User: The target is a eukaryotic SKP1-like protein, and its site mixes oily side chains with charged ones. How can a minibinder cover the first kind without stranding the second away from water or a partner?

Target sequence: MSTSEEKKLITLRSSDGESFEVEEAVAMQSQTIKHMIEDDCADNGIPLPNVTAKILAMVIEYCKNHHGSPKSDAAAVDDGGLKNWDADFVKVDQETLFDLILAANYLNIKDLLDLTCQTVADMIKDRTPEEIRKHFNIPNDFTPEEEEEVRRENQWAFE

Starting binder: RRLRRWLRRRWRRAERTGNYFLFIEAVVEAVEHDIEGAAEVFAEIERDIDPDIAEVLLRILEKAFPAFRERFRRR

Computed backbone of the complex, before any changes:
């Protein structure tokens, strides 16, 4: 079997025990995984204790879709298909988005980290705290009295 | 001092609920009034939390407020 397959597979193990087999070239988009491969530390699979199976599956899908794409500055003139895919990829609930950012940071996948962090940053640029709360649909678990206290503390804190 | 107590209260709430966007909102409000103070308090909180979470929060804030990184590093 190995002679008929020219692609090497790396096993990644999620924090909740799922195993994912990924082409080595796809996985090397992660600098963390790349270093483990280069140091011969991938023989028995790479445990990723900070990444759940759900999030790891999404990260692998991102890496697969970006594996064959140009990485140059000329990518700004690329087709709109990958940009549309990226835009759809980050259309997830806020908890999932933050988990993706954490995973991208842990795995050191620069393009994914940049995409996800920029997505959140675009949501907070030039917005008031109230607008941010509405945009993220953050539950307001303050009572009216607590909200007033927070406003007074905020004014008091910035005197 | 007042800012420190205010931000730490917001951090504890975000940590308890797992919703870190509550803390991001609080930092945005603090930055609007005192970016130097906000960066200082964030650095104090950073020492007490998971370094991976702290790094992610910092990257988000730096992209939204480029001047935040400059002031954070000066600390």
């Amino acid at each position: 079997m190995s002679t008929s397959e020219e692609k090497k597979l790396i096993t990644l193990r999620s924090s909740d025990g799922e195993s994912f087999e990924v082409e080595e070239a796809v996985a090397m988009q992660s600098q963390t995984i790349k270093h483990m491969i280069e140091d011969d530390c991938a023989d028995n699979g790479i445990p990723l204790p900070n990444v759940t199976a759900k999030i790891l599956a999404m990260v692998i899908e991102y890496c697969k879709n970006h594996h064959g794409s140009p990485k140059s500055d000329a990518a700004a003139v690329d087709d709109g298909g990958l940009k549309n895919w990226d835009a759809d990829f980050v259309k997830v609930d806020q908890e999932t988005l933050f988990d993706l950012i954490l995973a991208a940071n842990y795995l050191n996948i620069k393009d994914l980290l940049d995409l996800t962090c920029q997505t959140v940053a675009d949501m907070i640029k030039d917005r008031t705290p109230e607008e941010i709360r509405k945009h993220f649909n953050i539950p307001n678990d303050f009572t009216p009295e607590e909200e007033e206290e927070v406003r007074r503390e905020n004014q008091w804190a910035f005197e | 001092r007042r800012l420190r107590r205010w931000l730490r209260r917001r951090w504890r709430r975000a940590e308890r609920t797992g919703n870190y966007f509550l803390f991001i909102e609080a930092v945005v409000e603090a930055v609007e009034h005192d970016i130097e103070g906000a960066a200082e308090v964030f650095a104090e909180i950073e020492r007490d939390i998971d370094p991976d979470i702290a790094e992610v929060l910092l990257r988000i804030l730096e992209k939204a407020f480029p001047a935040f990184r400059e002031r954070f590093r000066r600390r």

Advisor: Each replacement can be judged against the parent sequence, the best design so far. Structures and outcomes alike come from a prediction model, with no binding measured. The binder has 75 residues, and every target residue discussed has a higher number than that.

User: Step 1 makes E29→D, E55→Q and I60→R. What happens?

Advisor: E29 touches target P129 and hydrogen-bonds to N154, E55 grazes N105, and I60 rests on C117 and V120. The variant is expected to be a far weaker binder, so the parent sequence stays. No reliable bound arrangement emerges. Burying arginine's charge in a nonpolar patch is a plausible cause, though the replacements are not separated.

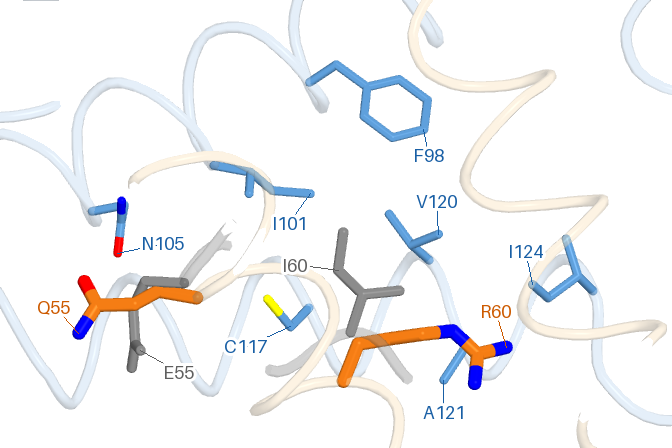
I60→R and E55→Q near target N105, C117 and V120, with old side chains gray, new ones orange and target residues blue. Each close-up shows one of several predicted models, with close polar atoms joined by dashes; some don't hold up in repeat predictions, and the text doesn't count them.

User: What about R13→I in step 2?

Advisor: R13 lies against target D141 and F142, forming a salt bridge with the former. Predicted binding is about the same, and the replacement is not kept. Isoleucine retains only F142, suggesting that the bridge is dispensable.

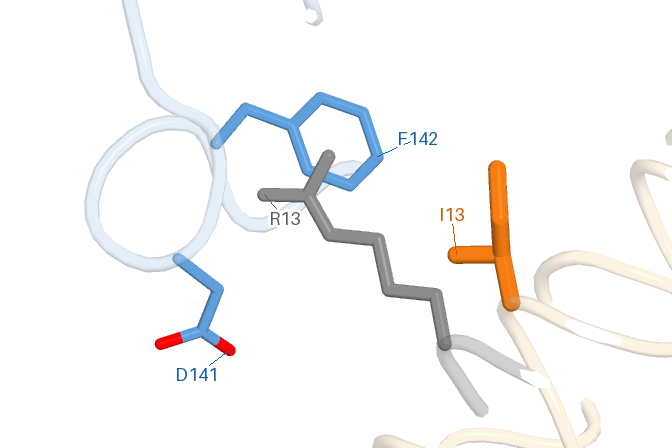
R13→I beside target D141 and F142.

User: Step 3 combines R2→E, L22→P and E29→P.

Advisor: R2 touches target W156 and A157, L22 meets I138, and E29 engages P129 and N154. A weaker binder is expected, and it is dropped. None of the new residues holds a lasting contact, and binder L3 and H33 leave F158. The prolines may distort the second helix, since they cannot donate backbone hydrogen bonds.

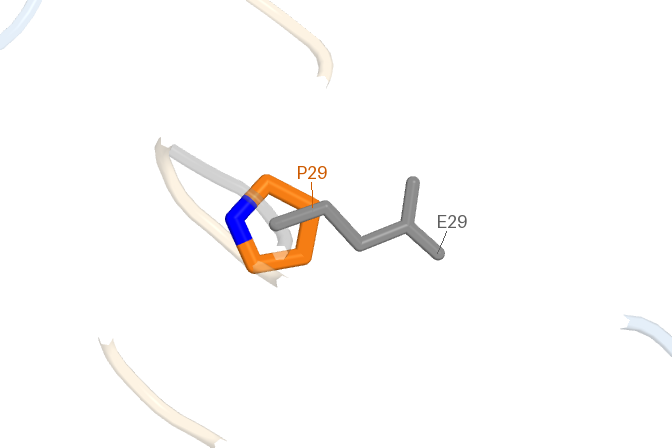
E29→P, with the old binder overlaid on the new pose and no target residue near enough to draw.

User: And A30→V, K63→I and A64→Y in step 4?

Advisor: A30 touches target F158, K63 pairs with D114 while lying along C117 and Q118, and A64 meets A121 and I124. This is expected to be a weaker binder and is set aside. V30 only grazes F158, I63 adds A121 but loses the salt bridge, and Y64 moves to K125. Binder E25 also parts from R133, so the combination may shift the fit more widely.

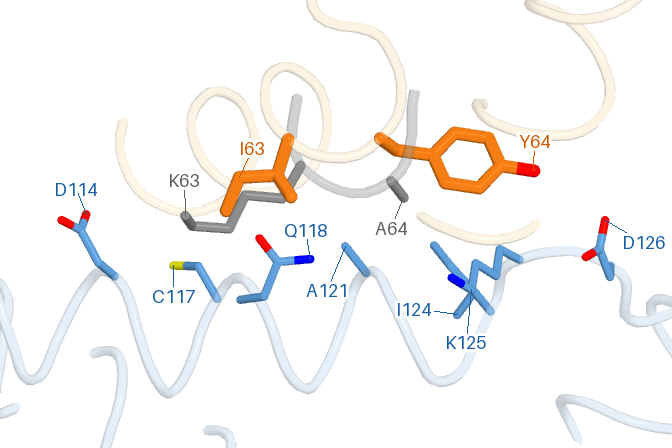
K63→I and A64→Y among target D114, Q118, A121 and K125.

User: What does R59→N do in step 5?

Advisor: R59 leans on target L113. Expected binding hardly changes, so the parent sequence stands. Asparagine touches C117 instead, perhaps an even trade.

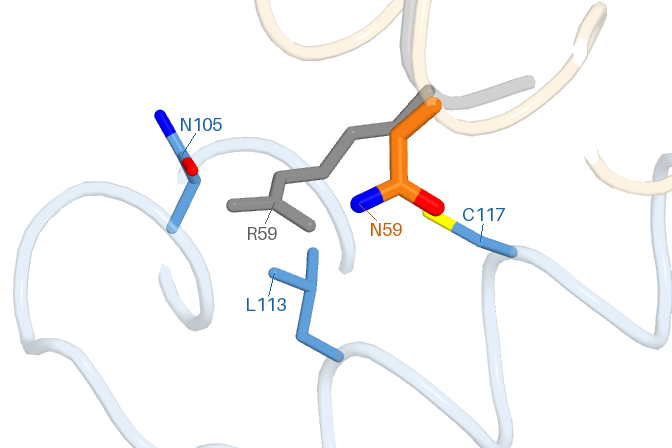
R59→N near target N105, L113 and C117.

User: Step 6 is W6→F.

Advisor: W6 contacts target N154. The variant is expected to bind about equally well and is not adopted. Phenylalanine reaches E153, N154, A157 and F158, but this wider contact brings no evident benefit.

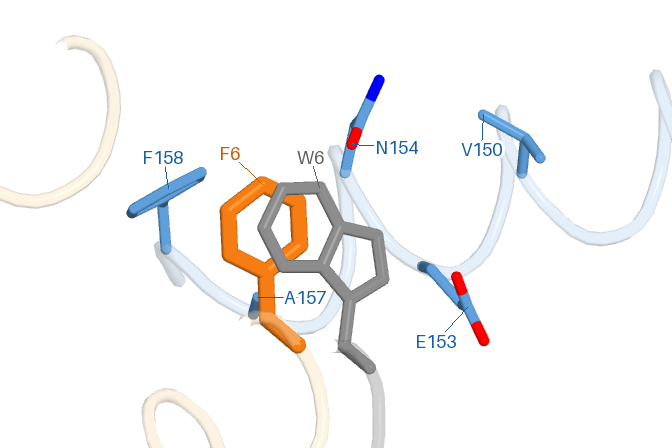
W6→F beside target E153, N154, A157 and F158.

User: How does H33→V fare in step 7?

Advisor: H33 sits against target F158. No real change in binding is predicted, and histidine stays. Valine touches the same ring, so simple nonpolar contact seems sufficient here.

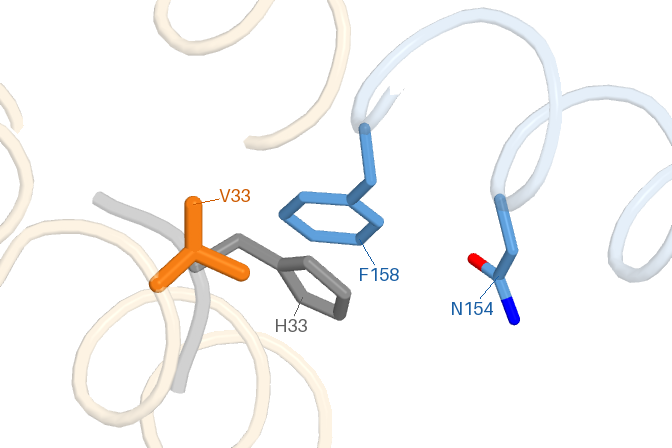
H33→V near target N154 and F158.

User: Step 8 brings W6→F, E55→D and V56→S.

Advisor: W6 touches target N154, E55 grazes N105, and V56 nestles among F98, I101, L102 and N105. Similar binding is expected, leaving the parent sequence in place. F6 has no stable partner, while D55 and S56 only brush the target. Binder I60 newly reaches F98 and I101, possibly making up for the lost valine.

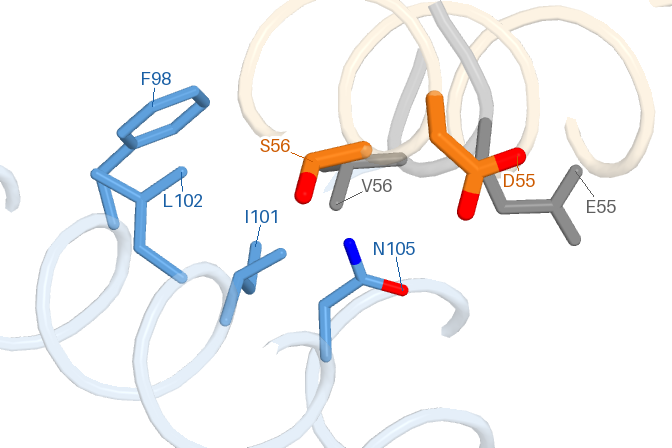
V56→S and E55→D by target F98, I101, L102 and N105.

User: What of R2→W, I24→Y and L57→F in step 9?

Advisor: R2 meets target W156 and A157, I24 meets I124, and L57 meets F98. The result is expected to be a weaker binder and is discarded. W2 moves to V150, Y24 adds F98, and both F57 and binder V56 lose F98. The larger rings may disturb the packing there, although no single replacement can be blamed.

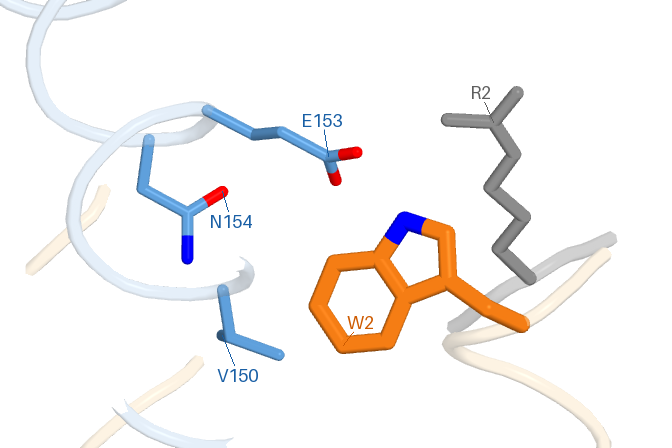
R2→W near target V150, E153 and N154, with the old binder overlaid on the new pose.

User: Step 10 tries W6→K.

Advisor: W6 rests on target N154. Predicted strength is much the same, so tryptophan remains. Lysine finds no lasting contact, and binder R13 switches its salt bridge from D141 to E146. A ring at position 6 appears optional.

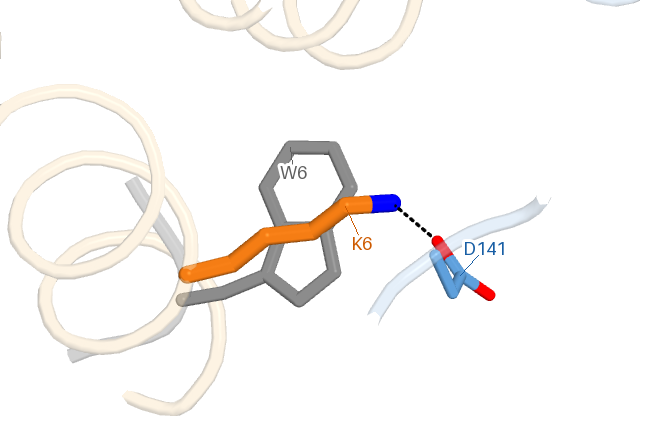
W6→K with target D141, the old binder superimposed on the new pose.

User: And step 11, with R9→N, R13→V and A64→W?

Advisor: R9 pairs with target E153, R13 engages D141 and F142, and A64 touches A121 and I124. A comparable binder is expected, and nothing is carried forward. N9 hydrogen-bonds to E153, V13 keeps F142, and W64 adds K125 to alanine's contacts. A new salt bridge from binder R16 to E146 may offset those lost. Bulk at position 64 alone therefore seems a poor explanation for step 4.

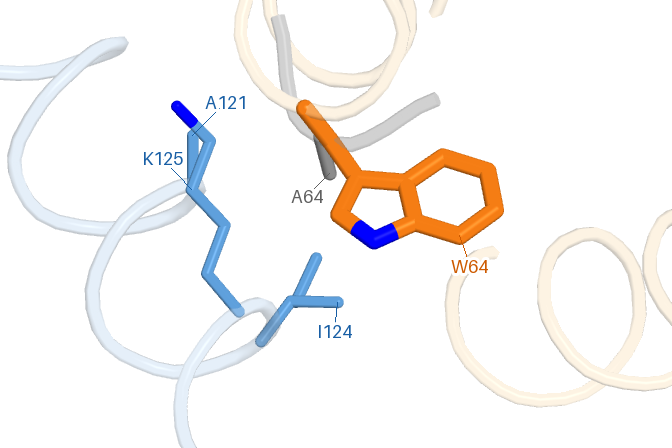
A64→W against target A121, I124 and K125.

User: Step 12 makes L22→I, D52→W and K63→N.

Advisor: L22 touches target I138, D52 skims L102, N105 and Y106, and K63 engages D114, C117 and Q118. Binding is expected to stay level, and the parent sequence is retained. I22 keeps I138, W52 lies on Y106 with a backbone hydrogen bond to N105, and N63 hydrogen-bonds to Q118. Binder R59 takes over the D114 salt bridge, which may cushion the loss of lysine.

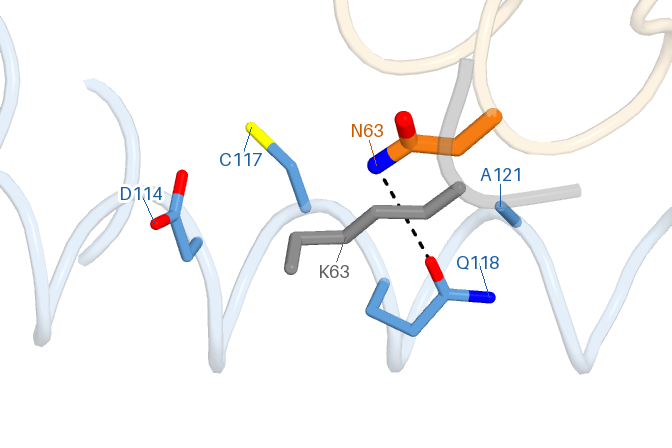
K63→N near target D114, C117 and Q118.

User: What about R2→P in step 13?

Advisor: R2 lies against target W156 and A157. The variant is expected to be a stronger binder and becomes the parent sequence. Proline touches the same residues, so the contacts do not explain the gain. Its rigid ring may suit the start of a helix, where no backbone hydrogen bond donor is needed.

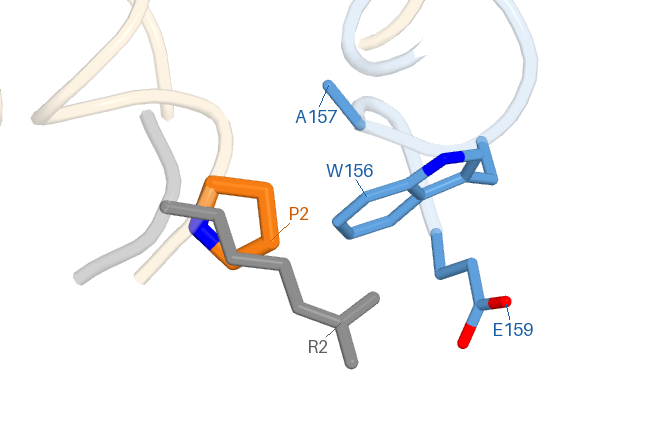
R2→P beside target W156, A157 and E159.

User: Step 14 is F21→Y.

Advisor: F21 sits among target Q94, F98, V120, F136 and I138. A stronger binder is expected, and Y21 joins P2 in the parent sequence. Tyrosine keeps those contacts except I138, which binder E25 picks up, and hydrogen-bonds to the backbone of Q94. Its hydroxyl probably adds a polar anchor at the edge of an oily pocket.

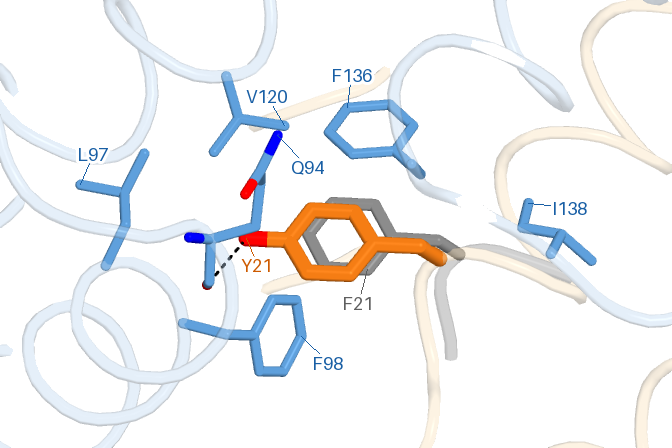
F21→Y among target Q94, F98, V120 and F136.

User: Step 15 applies W6→F to this parent sequence. What follows?

Advisor: Here W6 touches target V150 and N154, hydrogen-bonding to the latter. Expected binding is essentially unchanged, so W6 stays. Phenylalanine meets N154 and F158 without that bond, again suggesting a tolerant position.

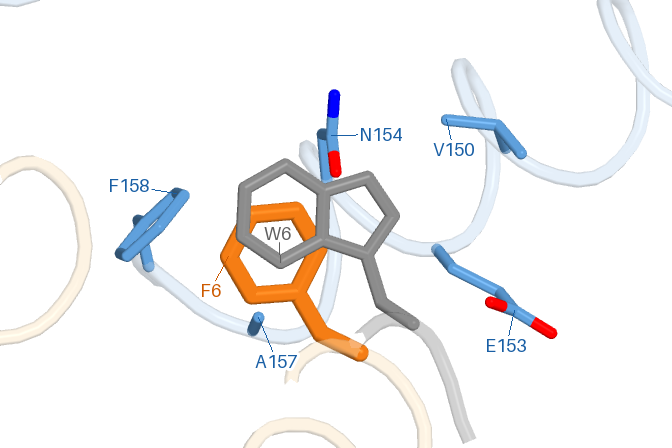
W6→F near target V150, N154 and F158.

User: Step 16 combines Y20→F, Y21→V and E32→K.

Advisor: Y20 touches target F98, Y21 fills its pocket and bonds to Q94, and E32 meets P129. This design is expected to be a weaker binder and is not kept. F20 loses its contact, while K32 hydrogen-bonds to the backbone of K125 and R127. V21 touches F98, F136 and I138 but misses Q94 and V120. An underfilled pocket is a likely contributor, though not an isolated one.

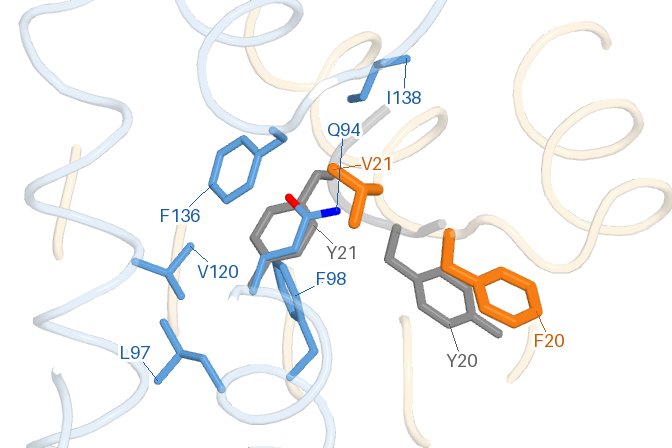
Y21→V and Y20→F by target Q94, F98, F136 and I138.

User: How about P2→R, L3→M and V56→S in step 17?

Advisor: P2 now touches target E153 and W156, L3 meets A157 and F158, and V56 contacts F98, I101, L102 and N105. A much weaker binder is expected, so the parent sequence holds. R2 keeps only W156, M3 loses its hold, and S56 merely skims its neighbors. Undoing the proline probably costs something. Serine was tolerated in step 8, so its share is uncertain.

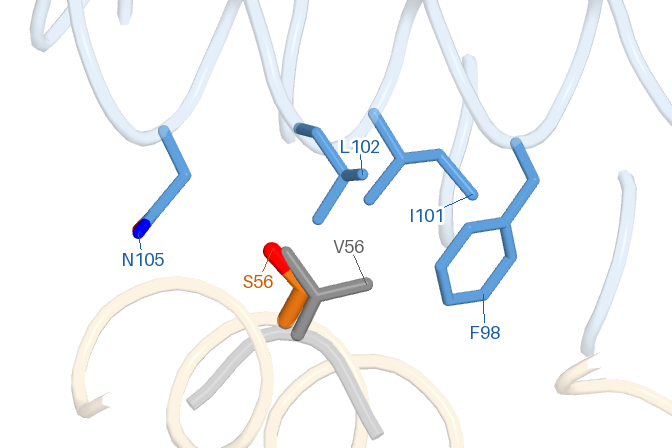
V56→S facing target F98, I101, L102 and N105.

User: Step 18 makes W11→Y, L22→I and F72→Y.

Advisor: L22 rests on target I138, while W11 and F72 have no lasting target contact. The variant is expected to be a stronger binder, and all three replacements are kept. I22 only grazes I138 and neither tyrosine engages the target, so the contacts leave the gain unexplained. An effect on the binder's own fold is possible.

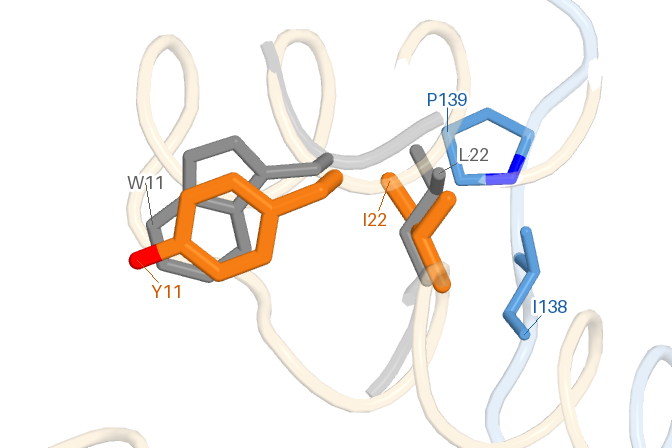
L22→I and W11→Y with target I138 and P139.

User: Which design is best overall?

Advisor: The one from step 18, carrying R2→P, W11→Y, F21→Y, L22→I and F72→Y. It is expected to be a far stronger binder than the start, and its interface is predicted with confidence.

Final sequence: RPLRRWLRRRYRRAERTGNYYIFIEAVVEAVEHDIEGAAEVFAEIERDIDPDIAEVLLRILEKAFPAFRERYRRR

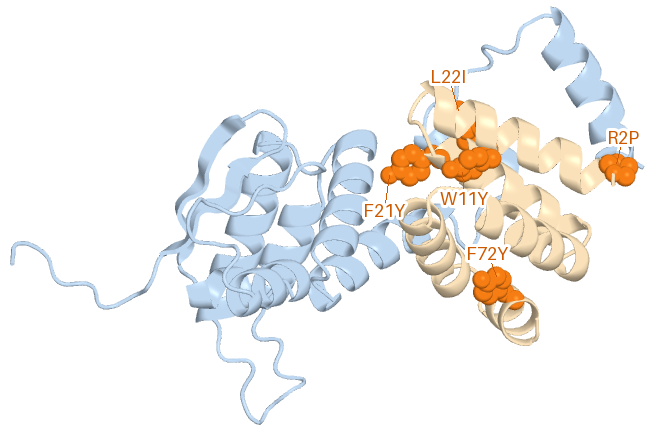
The whole final complex, with the target pale blue, the binder pale orange and side chains that differ from the start as orange spheres.

User: So what does this target want from a binder?

Advisor: The predictions favor a nonpolar center. Binder Y20 and V56 cover target F98, I60 meets C117 and V120, and I24 and A64 meet I124. At position 21 they favor tyrosine, whose ring fills the pocket while its hydroxyl can reach the backbone of Q94. Proline is preferred at position 2, and Y11, I22 and Y72 are supported only as a group.

Around that center, charges are matched: binder R5 and R9 with target E153, R13 with D141, K63 with D114, and E25 and E29 with R133. Not every pair seems necessary, and positions 6, 13, 33 and 59 each tolerate the replacements tried alone.

The evidence on what to avoid comes from combined replacements, so it is less certain. The predictions disfavor designs that put a charge at position 60, place prolines within the second helix, shrink the side chain at 21, or crowd target F98 with larger rings at 24 and 57.